A tryptophan on a β-strand is the landmark of this binding site, on a pyridoxamine 5'-phosphate oxidase family protein from Aeromicrobium. The site also takes in a histidine, an aspartate, two arginines and the face of a helix, and our binder is a nanobody. All the structures and binding effects we discuss are computational predictions, not measurements.

The target sequence: MSQTGPTVLDHDEALALLGAGVVGRIAFVDHDGTLQLVPVNYRELDGDVFWLTAAGGILARSADADQVAFQVDHHDDTFQSGWSILLRGRAEVVHDEGLAATLADRGLRPWAPGERTTLVRLRAAAMTGRRVRLAPA

The starting nanobody: QVQLAETGGGLVQPGGARTLSCAASESISNLILMGWYRQAPGKPRELVAEIFPTGSARYGDSLKGRFTISRDNAANTVNLQMNNLAPEDTALYYCNAERIRGNRFSHYWGQGTQVTVSS

Predicted complex (target, then binder):
């Protein structure tokens, strides 16, 4: 395997990087066929990704979509290295108050202060990760 | 700011062994990726080894099998065991750590420790 090309992360490596991030992107096809791509504050727990949304907002409709994608990445141009994580799966509204409290304690908070929110879970059916390292600095 | 301090460098004979150690100013359990890089005179800095929080390690292509990276959470260090050293391994060896907090990504580098393999 080349040191200078992309490499596939194994499951535990990808999970560790996913768990370290806090901002990613959600993509899904909305009711009207519109492709949505929205940044989210997220937390990982037990392989699933969680975010908050206003009831009835764009991100809440992700729970109605047949498939949802989630992506997080980081790249450093100076050292030409980075990583990216992609999840695919189905989103669902979480009604478990204990779980919601756990995630709130870990910092999952609304972007808009005071906004009433709903907790959504992406149940990951697939996860892929890449570790990119290019020409030495 | 995270500070990294490398130790263990020095002069070694071909075929010899050496362990480098990198001490961090905060708990290494809070650092996402840690690793070792090296730079020989006139050459670019290159990856030697990196280690994930899980203990999974990745190595530079030709270094696998001779070098081993490990985490020691109790000692708060990341270590590089180097075996069967050759003159080509002469370089300044740097510890690196990556930290992600929120949407901030930071690299931290040590000063480097020199390893010189002489015939």
């Amino acid at each position: 395997m080349s040191q200078t090309g992309p490499t596939v992360l194994d499951h535990d490596e990808a999970l560790a990087l996913l768990g370290a991030g806090v901002v990613g992107r959600i993509a899904f096809v909305d009711h009207d066929g519109t492709l949505q791509l929205v940044p989210v504050n997220y937390r990982e727990l037990d392989g699933d990704v969680f975010w908050l949304t206003a009831a009835g907002g764009i991100l809440a409709r992700s729970a109605d979509a047949d498939q949802v994608a989630f992506q997080v990445d980081h790249h450093d141009d100076t050292f030409q290295s980075g990583w990216s994580i992609l999840l695919r799966g189905r989103a669902e509204v979480v009604h478990d108050e204990g779980l919601a409290a756990t995630l709130a304690d870990r910092g999952l908070r609304p972007w808009a202060p005071g906004e009433r929110t709903t907790l959504v879970r992406l149940r990951a059916a697939a996860m892929t990760g890449r570790r990119v390292r290019l020409a030495p600095a | 700011q995270v500070q990294l301090a490398e130790t263990g460098g020095g002069l070694v004979q071909p075929g010899g062994a050496r362990t480098l150690s990198c001490a961090a100013s905060e708990s290494i359990s809070n650092l996402i990726l840690m690793g070792w890089y090296r730079q020989a005179p006139g050459k670019p800095r290159e990856l030697v080894a990196e280690i994930f929080p899980t203990g999974s390690a990745r190595y530079g292509d030709s270094l696998k099998g001779r070098f081993t990276i490990s985490r020691d959470n109790a000692a708060n260090t990341v270590n590089l065991q180097m075996n069967n050293l050759a003159p080509e391994d002469t370089a300044l060896y740097y510890c690196n750590a990556e930290r992600i907090r929120g949407n901030r990504f930071s690299h931290y580098w040590g000063q480097g420790t020199q390893v010189t393999v002489s015939s």

Numbering is sequential along each chain, with no antibody scheme. At the start, the nanobody's CDR1 and CDR2 loops meet the target helix from Asp12 to Ala20, while CDR3 meets the target's His74, Asp76 and Trp83. Every swap is made in the nanobody, on the best design so far, which we call the template.

We begin in CDR1 with Ile32→Tyr. The isoleucine rests against the target's Ala20. This variant is predicted to bind more weakly, and no reliable complex emerges. A large ring may fit poorly so close to the helix.

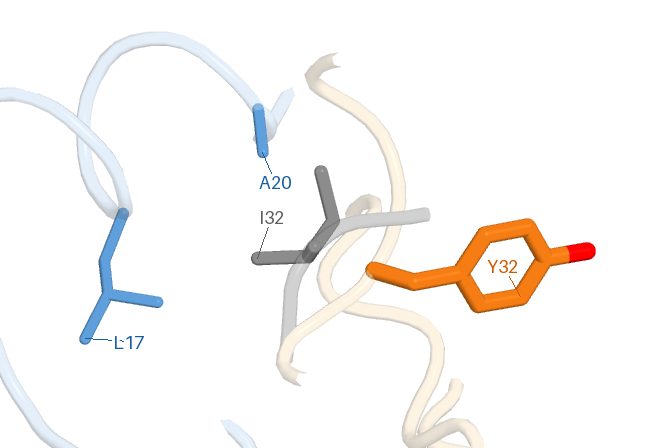
Ile32→Tyr is overlaid on the template's pose near target Leu17 and Ala20, with the old side chain gray, the new one orange and target residues blue. In every panel, a dashed line is a polar contact in that particular model; the description keeps to bonds found in a majority of the models.

Next comes Glu98→Tyr in CDR3, where the glutamate only grazes the target's Trp83. The predicted effect is strongly negative. With the binding mode uncertain, we can only guess that tyrosine crowds the site or removes a useful charge near the target's Arg131.

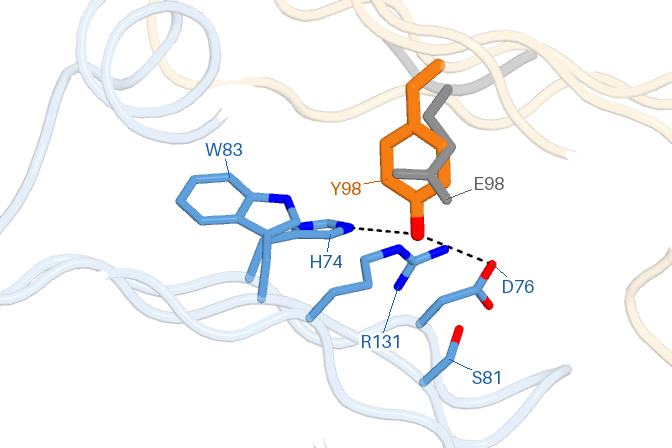
Glu98→Tyr appears with target His74, Asp76, Trp83 and Arg131.

Now consider Phe52→Lys/Arg58→Ile/Ile100→Leu. In CDR2, Phe52 covers the target's Leu9, Glu13 and Leu17, while Arg58 forms a salt bridge with Glu13 and a hydrogen bond to the Val8 backbone. In CDR3, Ile100 touches the target's Trp83. This variant is expected to be a much weaker binder and has no dependable pose. Losing both ring and salt bridge could explain it, though we cannot blame any single swap.

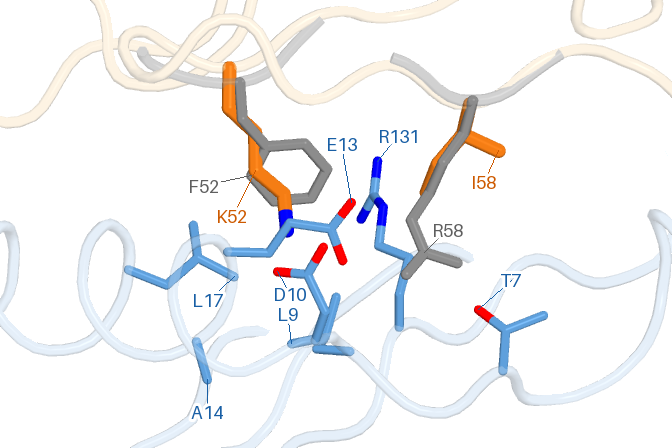
Phe52→Lys/Arg58→Ile is overlaid on the template's pose near target Leu9, Glu13 and Leu17.

Ser56→Arg replaces a CDR2 serine that hydrogen-bonds to the target's Glu13. The swap is expected to reduce affinity sharply, and the nanobody's placement becomes uncertain. Arginine complements glutamate in charge, but it is probably too long for this spot.

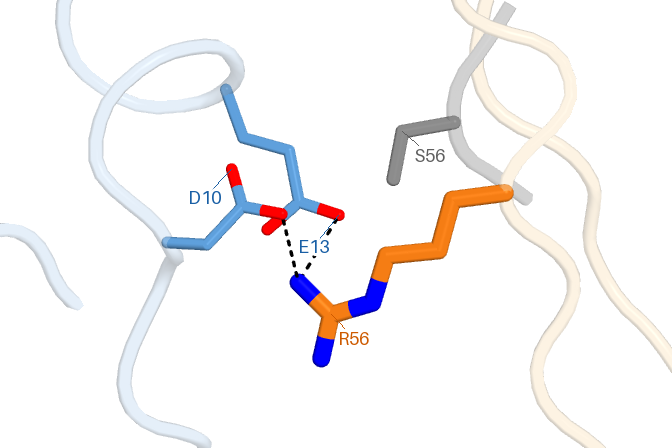
Ser56→Arg is shown beside target Asp10 and Glu13.

In CDR3, His107→Thr replaces a ring that leans on the target's Asp76 and hydrogen-bonds to it. This variant is predicted to bind more tightly and becomes the template. Threonine stays against Asp76 and hydrogen-bonds to the target's His74, while the nanobody's Tyr37 gains a hydrogen bond to the target's Arg131. A compact polar side chain may let the loop settle better onto the strand.

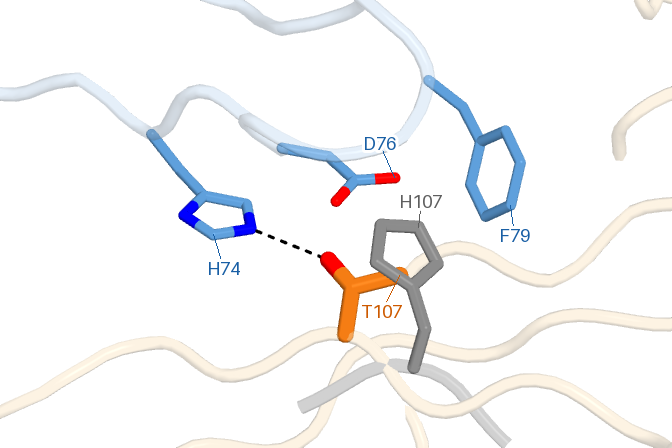
His107→Thr appears with target His74, Asp76 and Phe79.

Back in CDR1, Ile32→Thr changes the residue lying against the target's Ala20. The variant underperforms badly in silico. Threonine only brushes Leu17 and Ala20 of the helix, so in this pose it seems to give up a nonpolar contact without compensation.

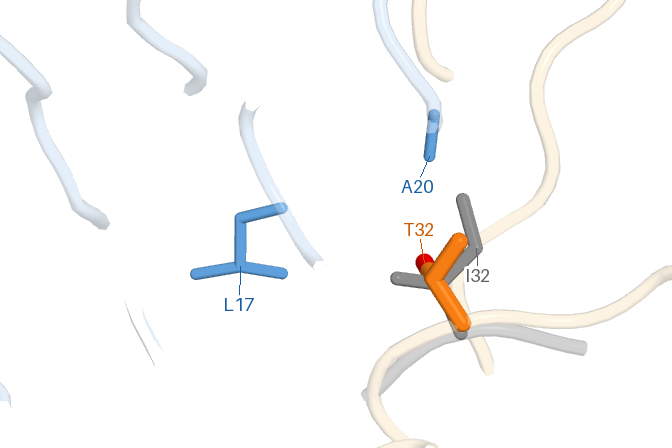
Ile32→Thr is shown beside target Leu17 and Ala20.

Phe52→Trp enlarges the CDR2 ring that covers the target's Leu9, Glu13 and Leu17. The variant is predicted to bind much more weakly. Tryptophan keeps those partners, reaches Ala16 and hydrogen-bonds to Glu13, but the nanobody moves, and its framework residues Tyr37 and Leu47 lose contacts with the target's Arg131 and Arg133. The local gain apparently costs the wider fit.

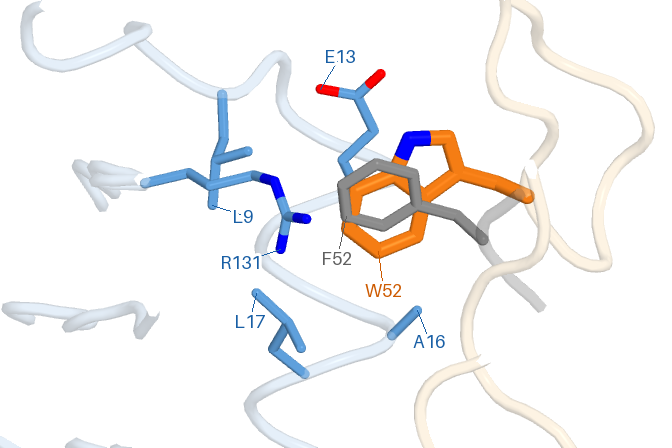
Phe52→Trp appears among target Leu9, Glu13, Ala16 and Leu17.

Phe105→Tyr adds a hydroxyl to a CDR3 ring nestled among the target's Ala20, Gly21, His74 and Trp83. The predicted effect is negative. Tyrosine retains only His74 and Trp83, and framework hydrogen bonds to the target's Arg131 and Asp76 disappear. In this pose, the hydroxyl may be hard to accommodate.

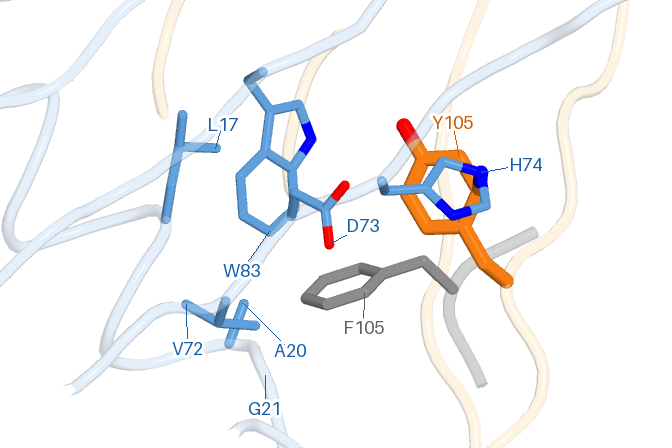
Phe105→Tyr is shown with target Ala20, Gly21, His74 and Trp83.

Take Arg58→Trp/Asn103→Asp/Ser106→Gly. Arg58 engages the target's Val8, Leu9 and Glu13; in CDR3, Asn103 touches the target's Val23 and Ser106 skims its His74. The combination is expected to reduce affinity greatly and gives no trustworthy complex. Removing the Glu13 salt bridge is a plausible cause, but the new charge or a looser loop could contribute.

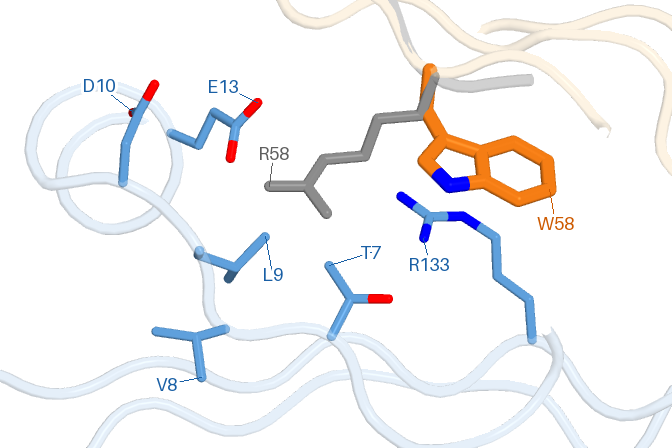
Arg58→Trp appears with target Val8, Leu9, Glu13 and Arg133.

Thr107→Gln lengthens the CDR3 residue that hydrogen-bonds to the target's His74 and rests on its Asp76. This variant is expected to be a weaker binder. The pose changes, leaving glutamine in faint contact with the target's Phe79 and Ser81. Like histidine, it may be larger than this position prefers.

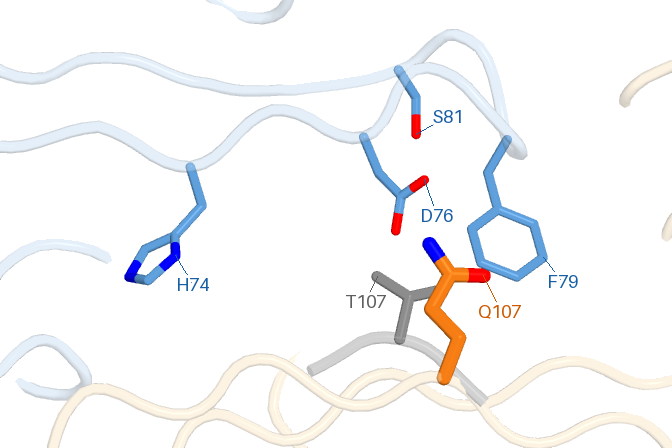
Thr107→Gln is shown near target His74, Asp76, Phe79 and Ser81.

Now we have Ile32→Thr/Ser56→Thr/Ser106→Arg, one swap in each CDR. The old residues respectively touch the target's Ala20, hydrogen-bond to its Glu13 and graze its His74. The variant outperforms the template in silico, and all three swaps are carried forward. The nanobody shifts: Thr32 now rests on Ala20, Thr56 and Arg106 lie loosely by acidic target residues, and Leu33, Phe52 and Thr54 gain helix contacts. Since Thr32 alone is strongly unfavorable, the benefit seems to depend on the combination and its new seating.

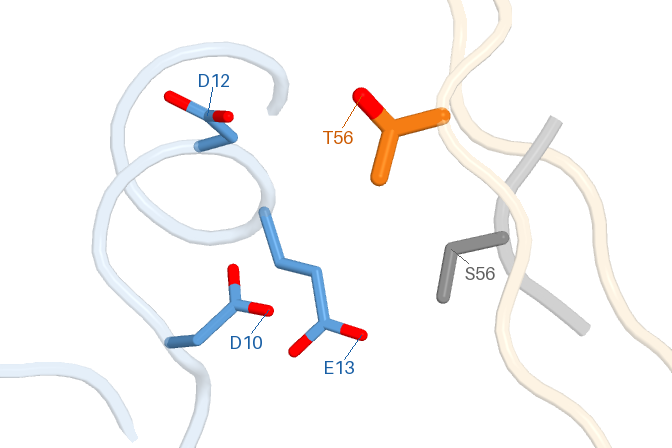
Ser56→Thr appears beside target Asp10, Asp12 and Glu13.

Phe105→Arg replaces the CDR3 ring, which now lies against the target's His74, His75, Asp76, Gly82 and Trp83. The predicted effect is strongly negative, with no well-defined pose. A flexible, charged chain probably cannot substitute for a flat ring here, even with an aspartate nearby.

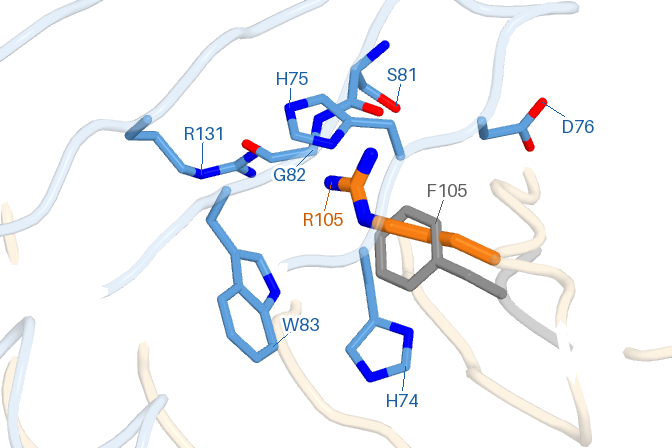
Phe105→Arg is overlaid on the template's pose near target His74, Asp76 and Trp83.

Glu50→Arg reverses the charge of a CDR2 residue that forms salt bridges with the target's Arg131 and Arg133. This variant is predicted to bind far more weakly and cannot be placed reliably. The likely reason is that attraction to the arginine pair turns into repulsion.

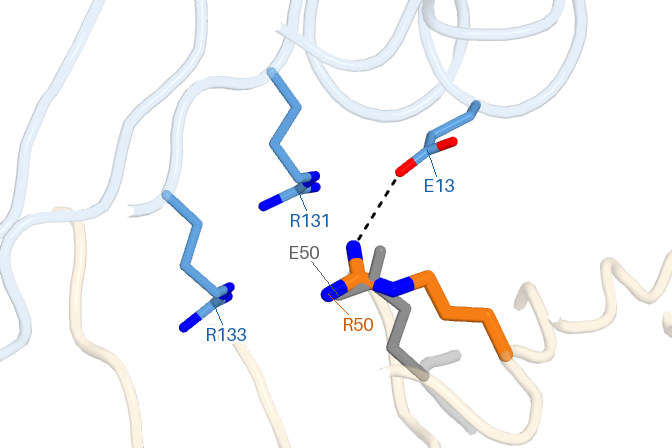
Glu50→Arg is shown with target Glu13, Arg131 and Arg133.

Thr54→Val exchanges a hydroxyl for a methyl where CDR2 meets the target's Ala16. The variant underperforms in silico. Valine touches the target's Asp12 instead, the pose moves, and the nanobody's Glu98 loses a salt bridge with the target's Arg131. Even a swap of similar size can apparently disturb distant contacts.

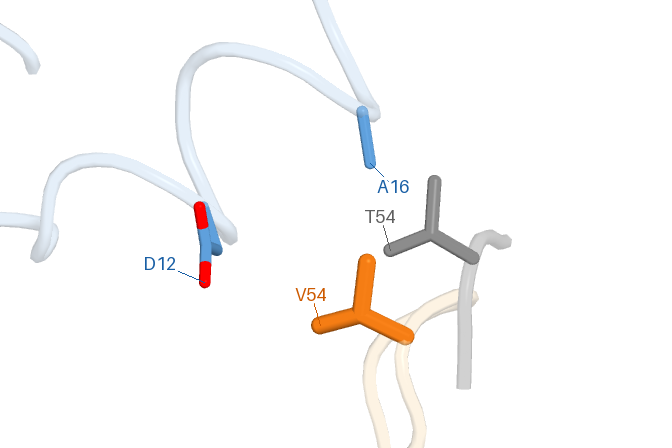
Thr54→Val appears beside target Asp12 and Ala16.

Next is Leu33→Thr/Ile100→Leu/Arg106→Tyr. Leu33 in CDR1 contacts the target's Leu17 and Arg131, Ile100 sits among its Ala20, His74 and Trp83, and Arg106 just reaches its Asp76. This is expected to be a much weaker binder, and its pose is unresolved. Disrupted nonpolar packing at 33 or 100 is plausible, but the effects cannot be separated.

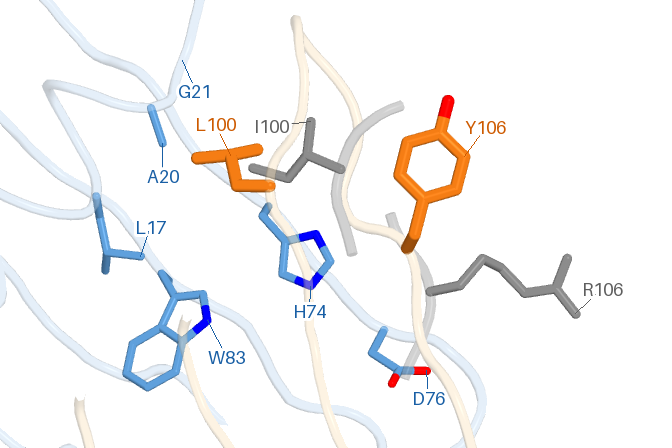
Ile100→Leu/Arg106→Tyr is shown with target Ala20, His74, Asp76 and Trp83.

Consider Thr56→Ser/Phe105→Gly/Thr107→His. Thr56 lightly touches the target's Asp12 and Glu13, Phe105 covers the patch around its Trp83, and Thr107 hydrogen-bonds to its Asp76 and contacts its Phe79. These swaps are expected to reduce affinity substantially, and no credible complex results. Two restore starting residues, so the missing ring is a natural suspect, although histidine at 107 may also cost something.

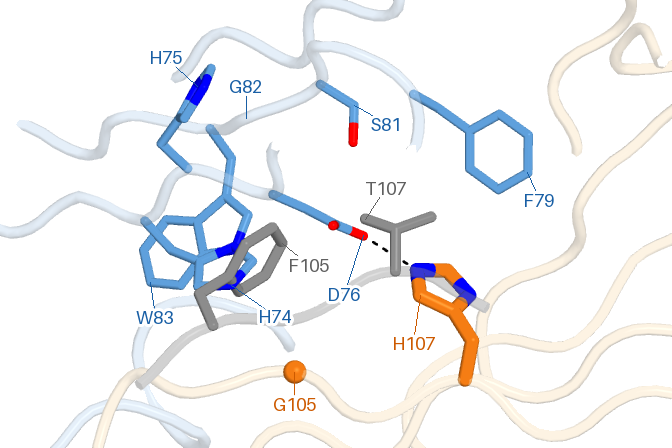
Phe105→Gly/Thr107→His appears with target His74, Asp76, Phe79 and Trp83.

Phe105→Tyr comes up again, on a template whose ring contacts the target from His74 to Asp76, plus Gly82 and Trp83. Here the swap is expected to enhance affinity, and it joins the template. Tyrosine lies against the target's His74 and His75 and hydrogen-bonds to Trp83. The same swap is unfavorable on the earlier template, so the shifted pose probably gives the hydroxyl a partner it previously lacked.

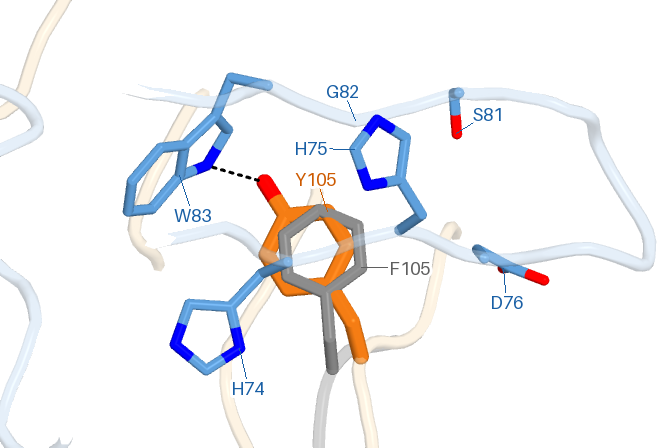
Phe105→Tyr is shown with target His74, His75, Asp76 and Trp83.

Tyr105→Gly removes that side chain from the target's His74, His75 and Trp83. The variant is predicted to bind much more weakly. Glycine makes only a backbone hydrogen bond to His74, and the nanobody's Glu98 loses its salt bridge with the target's Arg131. The ring appears both to cover this patch and to support neighboring contacts.

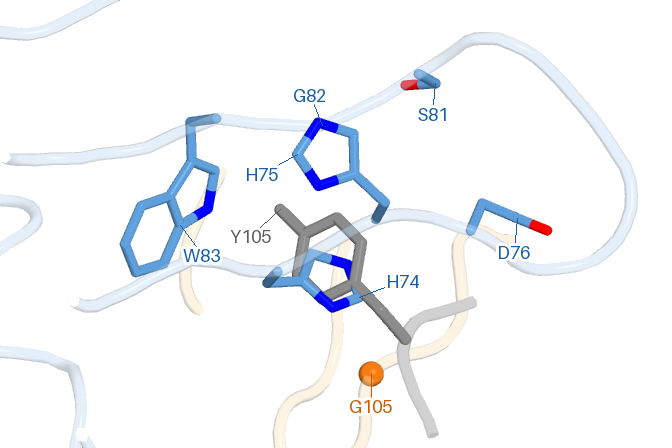
Tyr105→Gly appears near target His74, His75 and Trp83.

The best design overall therefore carries Ile32→Thr/Ser56→Thr/Phe105→Tyr/Ser106→Arg/His107→Thr. It is predicted to bind far more tightly than the starting nanobody, and its interface is modelled with confidence.

Its sequence: QVQLAETGGGLVQPGGARTLSCAASESISNLTLMGWYRQAPGKPRELVAEIFPTGTARYGDSLKGRFTISRDNAANTVNLQMNNLAPEDTALYYCNAERIRGNRYRTYWGQGTQVTVSS

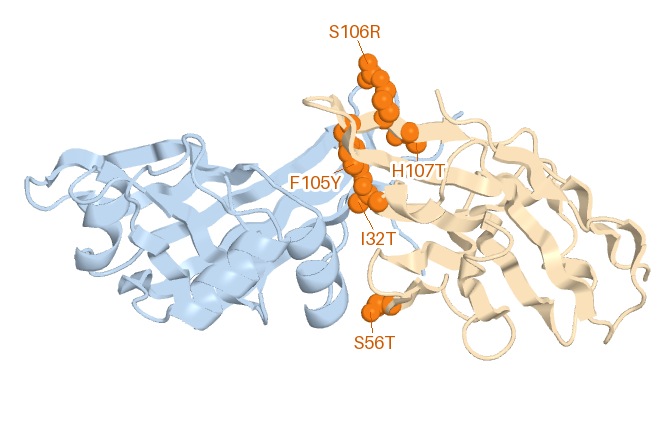
The final complex has the target in pale blue and the nanobody in pale orange, with side chains that differ from the start as orange spheres.

So what does this target want from a binder? The predictions favor complementary charges: acidic side chains at nanobody positions 50 and 98 facing the target's arginines, and an arginine at 58 for its Glu13 and Val8 backbone. Over the helix, they favor phenylalanine at 52, supported by Leu33, Pro53 and Thr54. On the strands, they favor an aromatic ring at 105, tyrosine when it can hydrogen-bond to the target's Trp83, and a compact threonine at 107 for its Asp76 and Ser81. The nanobody's Ile100 adds packing there, though like Leu33 and Arg58 it is never varied alone.

The predictions argue against a positive charge at 50, bulky replacements at 32, 56, 98 or 107, a larger ring at 52, valine at 54 and loss of the ring at 105. They also favor judging each swap in its current surroundings, because a side chain that fits poorly in one pose can suit another.